# Side-chain replacements in a nanobody against a DUF6504 protein

The target is a DUF6504 domain-containing protein from Bacillota.

Target sequence: MMFEEIKEPVTVVAVFSRSKVAPRLFTWRQRNYSISRVTASWSDYEGEARRLFFSVVTDGANLYELCFHTRSLQWNLLRIYHD

Starting nanobody, numbered sequentially along its chain: QVQLVESGGGPVEAGGSLRLSCAASGRTLSSYDVAWFRQAPGKEREFLSVLSWDGSRTSIADSVKGRFTMSRDPAKITVYLQMNGLKPEDTAVYYCAAARGIPFPFANLPSQYPDWGQGTQVTVSS

Co-folded model of the target and the binder:
Amino acid sequence: MMFEEIKEPVTVVAVFSRSKVAPRLFTWRQRNYSISRVTASWSDYEGEARRLFFSVVTDGANLYELCFHTRSLQWNLLRIYHD
Amino acid sequence: QVQLVESGGGPVEAGGSLRLSCAASGRTLSSYDVAWFRQAPGKEREFLSVLSWDGSRTSIADSVKGRFTMSRDPAKITVYLQMNGLKPEDTAVYYCAAARGIPFPFANLPSQYPDWGQGTQVTVSS
Repeated sequence: MMFEEIKEPVTVVAVFSRSKVAPRLFTWRQRNYSISRVTASWSDYEGEARRLFFSVVTDGANLYELCFHTRSLQWNLLRIYHD
Repeated sequence: QVQLVESGGGPVEAGGSLRLSCAASGRTLSSYDVAWFRQAPGKEREFLSVLSWDGSRTSIADSVKGRFTMSRDPAKITVYLQMNGLKPEDTAVYYCAAARGIPFPFANLPSQYPDWGQGTQVTVSS
């Protein structure tokens, strides 16, 4: 599986409920991507700040790796995995 | 290839707790990402949780979030799965699995793990 490293800020529409964060749509380079499914999620720490990661699919074959920085409340698109 | 051994399974009443252990025979797991899976009769193997070799990254399946927690002992010899609030639906054989350098988007796939334990039975009664 080939991937492309992006590491760019993106805008994300997400639902926050209790202990869950669920991204629903992201905007990247002026295009909207509706998230049809979150295929994996994980977290790590950058210093004391927790980061949340989401592997998501849209209508196409690509897998998008999103990262939410819980301290700054900012989202990044880190990688795209191409089929 | 490492030989993994699970322990800590057994019968437990609903609402109870168990702590499962996973260790490699005669060595540490300090260079391994370790995951827990379970398999109930007639079902496919289900991903539960993974913890990276350095403990910095973790994932947990929604089905057990808030009830199950992975940890490592400080010497990284043993990896644990703490299971609280157990339900009859948690009855299964629990497996630990290990690999080096798992890409976390795919850490829930059994095919990512070359090394597996033989499993420990957890039986939750009402």

All structures and effects on binding described here come from computational prediction, not from experiment.

## CDR2 along the target strand

Round 1 makes the replacement T58W in CDR2, where the binder's threonine forms a backbone-to-backbone hydrogen bond with target S43. The modelled interface improves greatly, and this variant becomes the reference, the design on which further replacements are made. W58 keeps the hydrogen bond and lies against target S43, D44, Y45 and R50. The broad indole probably buries enough surface to outweigh the loss of a salt bridge between binder R57 and target D44.

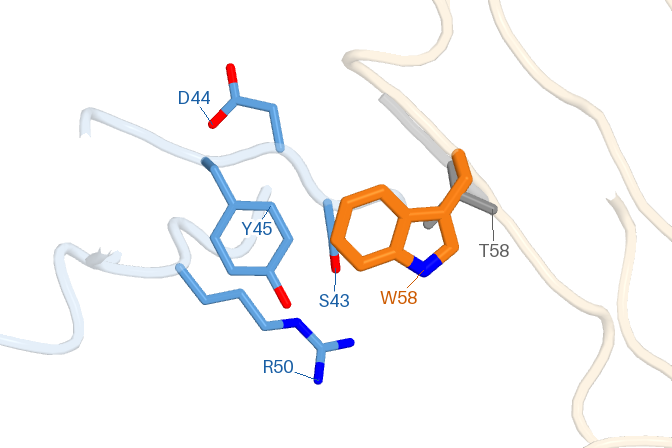
T58W beside target S43, D44, Y45 and R50, with the old side chain in gray, the new one in orange and target residues in blue. Here and below, any dashes link polar atoms that lie close in one sampled model; the description keeps to bonds found in a majority of the models.

## The aromatic contacts

Round 2 introduces F104T in CDR3, replacing a ring that rests on target W42. Computed binding goes down sharply. The variant has no reliably predicted placement, perhaps because a small polar residue cannot cover the tryptophan as phenylalanine does.

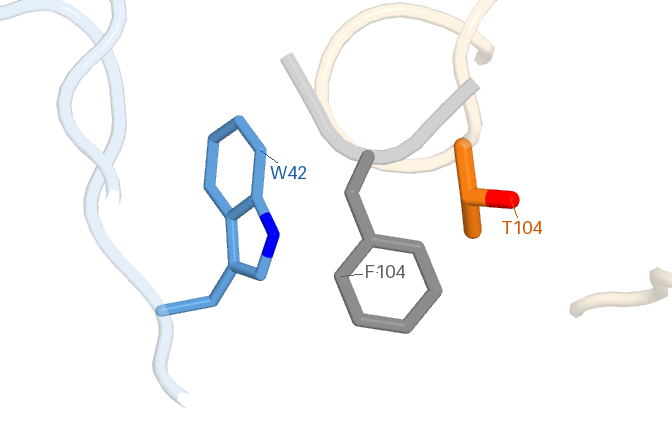
F104T with target W42.

In round 3, F106I changes the binder residue that contacts target M1, L63 and Y81. This is expected to reduce affinity greatly. Isoleucine makes no consistent contact with the target, suggesting that this patch needs the reach or shape of phenylalanine as well as its hydrophobicity.

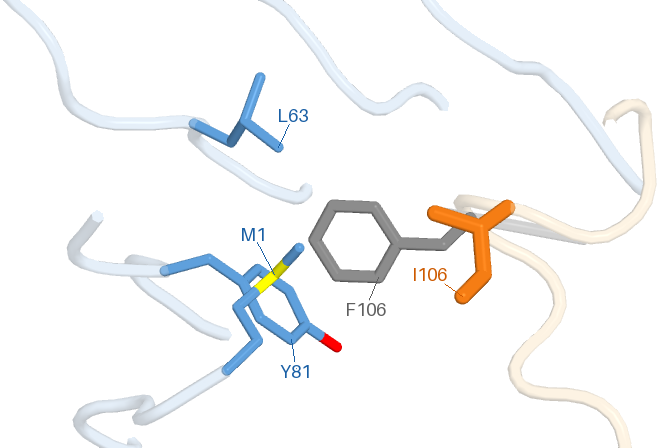
F106I with target M1, L63 and Y81.

Round 4, W58Y+F104Y, alters both the indole lying across target S43, D44, Y45 and R50 and the ring on target W42. The modelled interface deteriorates markedly. Y104 still meets W42, but Y58 retains only the backbone hydrogen bond, and binder N108 loses its hydrogen bond to the backbone of target T39. The lost packing at position 58 is a plausible cause, although the two replacements cannot be separated.

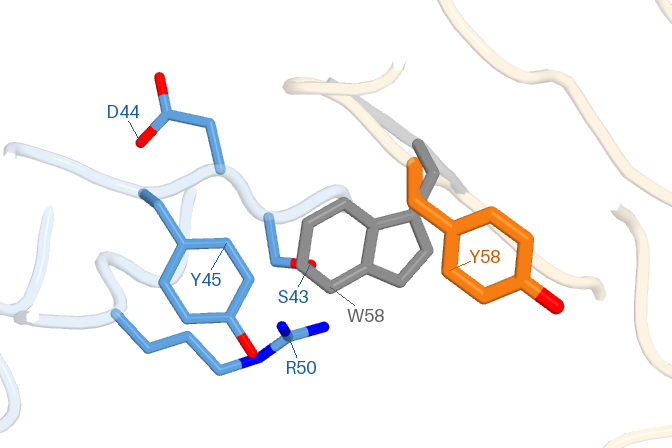
W58Y with target S43, D44, Y45 and R50.

## Around target W42

Binder R57 lies against target W42 and D44, and round 5 replaces it through R57S. A large drop in computed binding follows. The resulting pose is uncertain; serine is probably too short to reproduce the packing of arginine, and it offers no positive charge near D44.

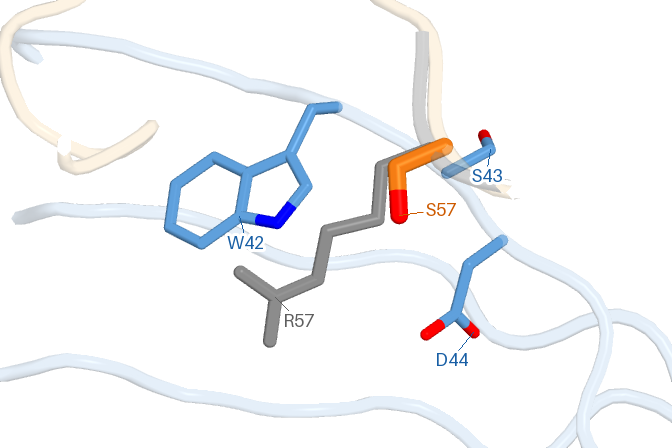
R57S with target W42, S43 and D44.

Round 6 combines R57G+F104L at two binder positions that touch target W42, the first also reaching target D44. Affinity is expected to fall steeply. No dependable complex emerges, which is consistent with W42 losing cover from both loops, though neither replacement is isolated here.

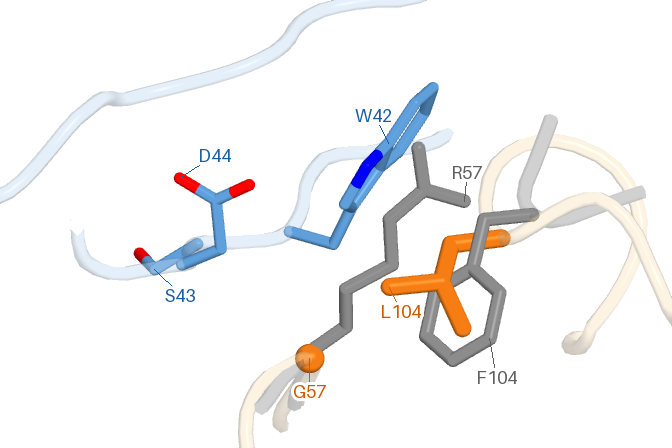
R57G+F104L laid onto the reference pose, with target W42, S43 and D44.

The same partners of target W42 change in round 7, through R57Y+F104S. Again the modelled interface deteriorates severely, leaving no trustworthy contacts to examine. A ring at position 57 apparently does not make up for removing both the arginine and the phenylalanine.

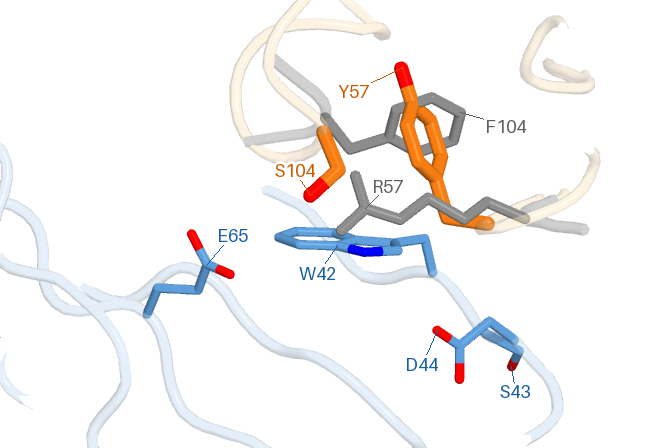
R57Y+F104S superimposed on the reference pose, with target W42, S43, D44 and E65.

Round 8 tests P105M, at a CDR3 proline nestled against target W42, S55 and Y81. Computed binding goes down. Methionine keeps those contacts and adds target L63, but neighbouring binder F106 loses its packing against L63 and Y81. The longer side chain may compete with F106, or the loop may need the rigidity of proline to present that ring.

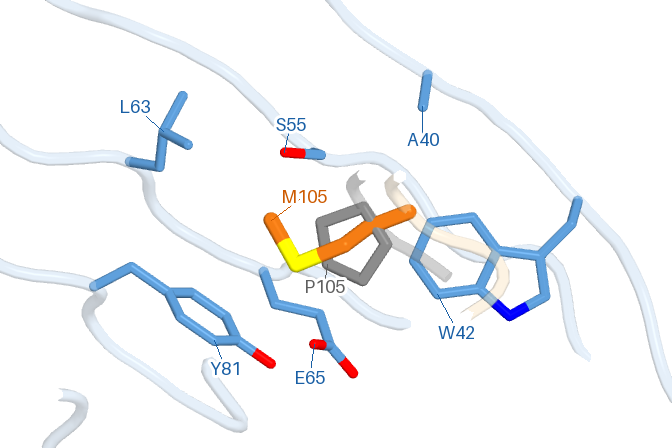
P105M with target A40, W42, S55, L63, E65 and Y81.

## The target strand and the loops facing it

In round 9, N108F replaces the binder asparagine that hydrogen-bonds to the backbone of target T39. Computed binding is essentially unchanged, and the reference keeps N108. The new ring rests on target A40, while the hydrogen bond disappears and binder W58 loses contact with target R50. The gain and the losses seem to cancel.

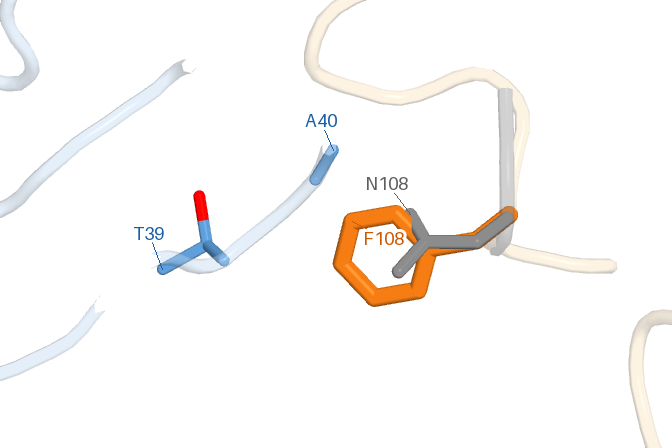
N108F with target T39 and A40.

Round 10 makes R57G+S59P. Binder R57 contacts target W42 and D44, while binder S59 touches W42 and hydrogen-bonds to the backbone of target S41. The pair is expected to reduce affinity substantially, and the nanobody cannot be placed with confidence. Besides removing side-chain contacts, flexible glycine and constrained proline may distort the backbone on either side of binder W58.

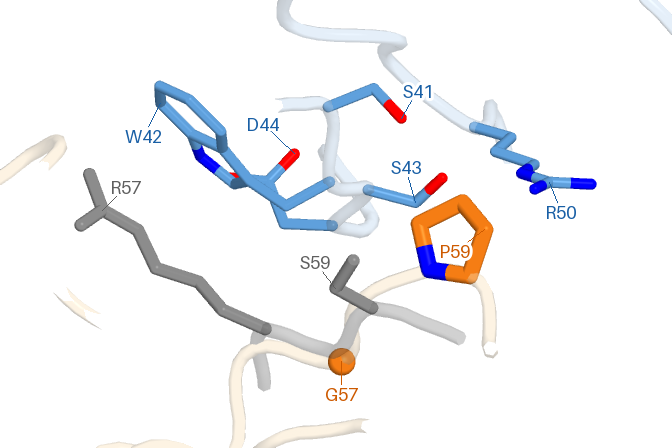
R57G+S59P laid onto the reference pose, with target S41, W42, S43, D44 and R50.

Round 11, W58T+P105G, exchanges the indole on target S43, D44, Y45 and R50, along with the proline on target W42, S55 and Y81. Computed binding falls far below that of the reference, and the pose is unresolved. Undoing round 1 could explain much of this, so any added cost of a more flexible CDR3 is unknown.

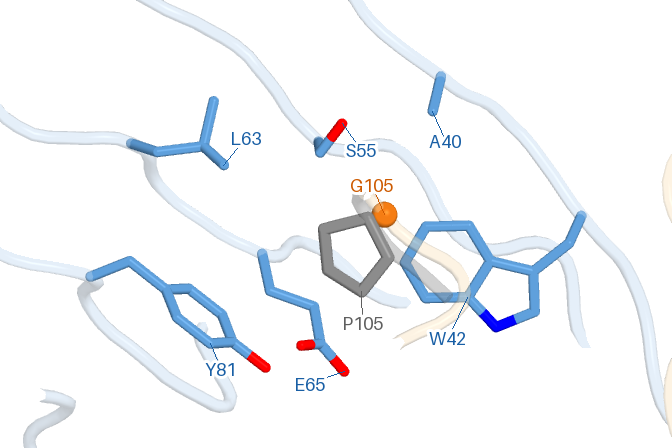
P105G superimposed on the reference pose, with target A40, W42, S55, L63, E65 and Y81.

In round 12, S56T+F106S changes a CDR2 serine that grazes target S43, D44 and Y45, together with the ring on target M1, L63 and Y81. The modelled interface deteriorates greatly, and no reliable arrangement is found. In light of round 3, loss of the ring is the likelier cause, although T56 is not tested alone.

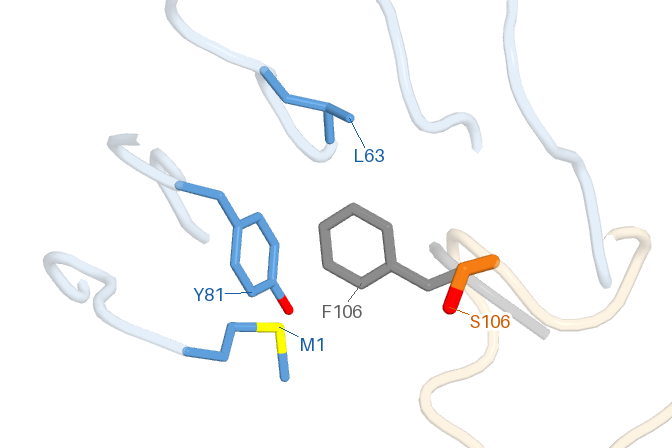
F106S with target M1, L63 and Y81.

Round 13 applies W58I+S59N to adjacent binder residues, the first covering target S43, D44, Y45 and R50, the second engaging target S41 and W42. A large reduction in affinity is expected. With the binding geometry uncertain, one can only infer that isoleucine covers less surface than tryptophan, or that asparagine fits poorly in the space serine occupies.

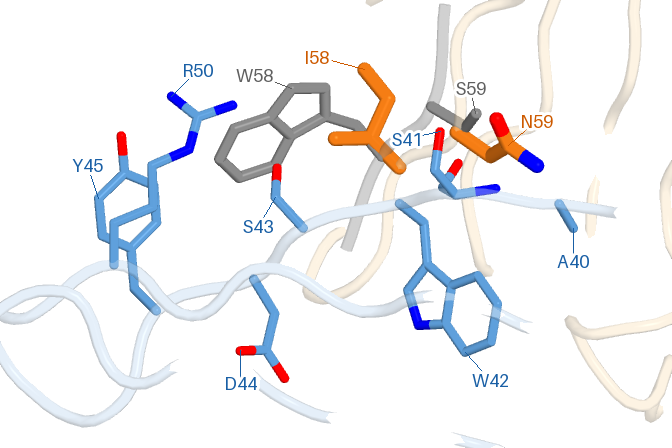
W58I+S59N with target A40, S41, W42, S43, D44, Y45 and R50.

## The CDR2 rim and the CDR3 contacts

Round 14 pairs S56L+F104I, at the binder serine skimming target S43, D44 and Y45 and the ring on target W42. Computed binding drops heavily, with no well-defined pose. Removal of the ring may be responsible, as in round 2, but a contribution from L56 cannot be excluded.

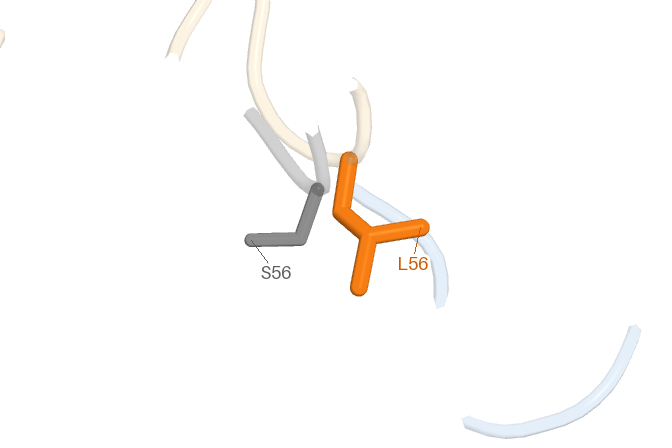
S56L, with no target residue close enough to be drawn.

Round 15 examines F104L alone, changing only that partner of target W42. The modelled interface deteriorates sharply, and the nanobody's position is again uncertain. This replacement is therefore sufficient for a loss like that of round 6. Since leucine is also hydrophobic, the flat aromatic face of phenylalanine probably matters.

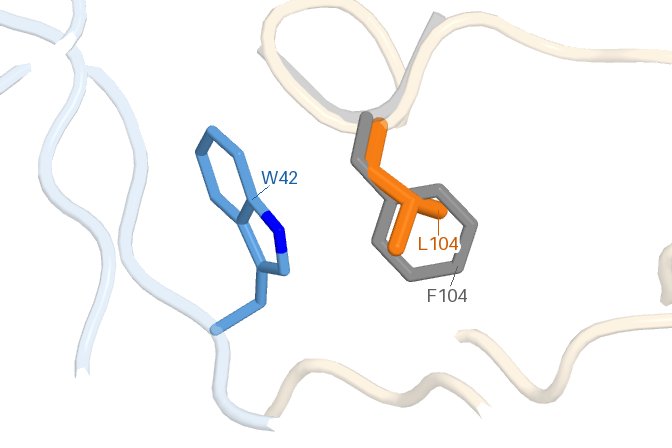
F104L with target W42.

Round 16 introduces S56R+A107M. Binder S56 only brushes target S43, D44 and Y45, and binder A107 has no persistent target contact. Computed binding goes up, and both replacements join W58 in the reference. R56 retains the same faint contacts, while M107 lightly touches target A40, S41 and W42. Positive charge near D44 or a little extra burial by methionine might help, but such slight contacts do not clearly explain the gain or assign it to either residue.

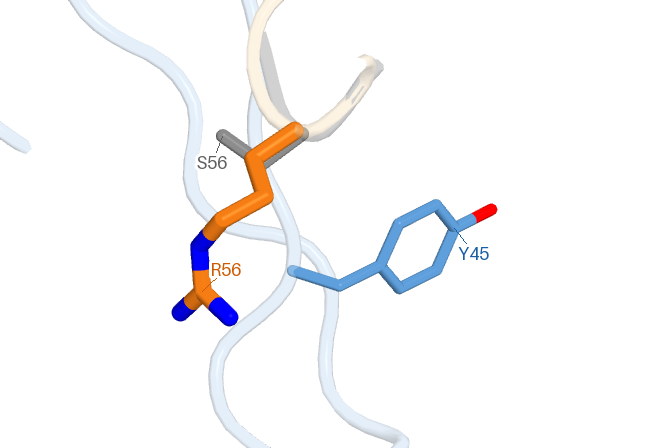
S56R with target Y45.

In round 17, F106Y adds a hydroxyl to the binder ring that sits on target M1, L63 and Y81. Relative to the new reference, this is expected to reduce affinity greatly. No convincing pose is obtained. Taken with the isoleucine and serine variants, the result suggests a closely fitted, nonpolar site that suits a phenyl ring but lacks room or a partner for the hydroxyl.

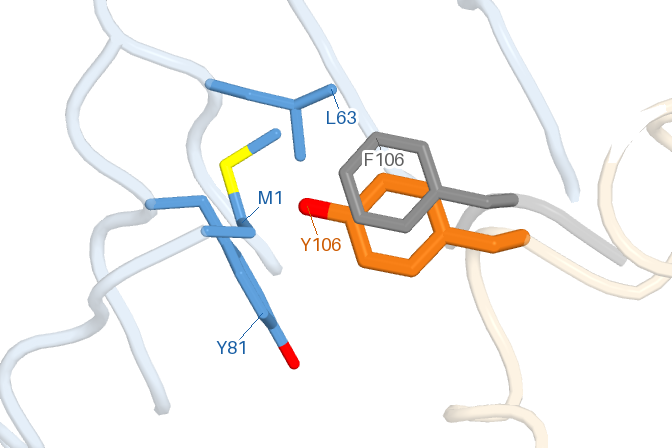
F106Y laid onto the reference pose, with target M1, L63 and Y81.

## The interface as a whole

The best design overall is T58W+S56R+A107M, from round 16. Its interface is confidently predicted, and its computed binding is far above that of the starting nanobody.

Final sequence: QVQLVESGGGPVEAGGSLRLSCAASGRTLSSYDVAWFRQAPGKEREFLSVLSWDGRRWSIADSVKGRFTMSRDPAKITVYLQMNGLKPEDTAVYYCAAARGIPFPFMNLPSQYPDWGQGTQVTVSS

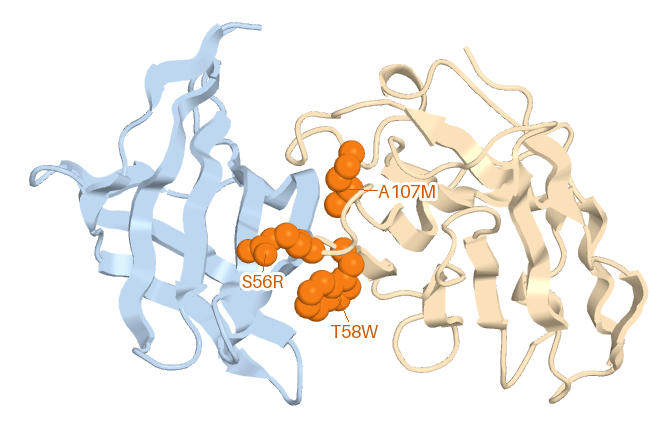
The final complex, with the target in pale blue, the binder in pale orange and side chains that differ from the start as orange spheres.

The predictions favor a binder that pairs with the target backbone at S43 and surrounds target W42 from both CDR2 and CDR3. In CDR2, this means tryptophan at 58 for broad packing, the long arginine at 57, and probably a small hydrogen-bonding serine at 59, a position changed only in combinations. In CDR3, it means phenylalanine at 104 against W42, proline at 105, and phenylalanine at 106 against target M1, L63 and Y81.

The periphery appears more tolerant. Binder R56 and M107 are favored as a pair, and position 108 accepts asparagine or phenylalanine. In the binder framework, D62 forms a salt bridge with target K20 and K65 lies near the like-charged target R50, but neither position is tested.

The predictions argue against shortening binder R57 or W58, replacing P105 with methionine, exchanging either phenylalanine for an aliphatic or small polar residue, and adding a hydroxyl at 106. They favor keeping these central contacts intact and adding surface beside them.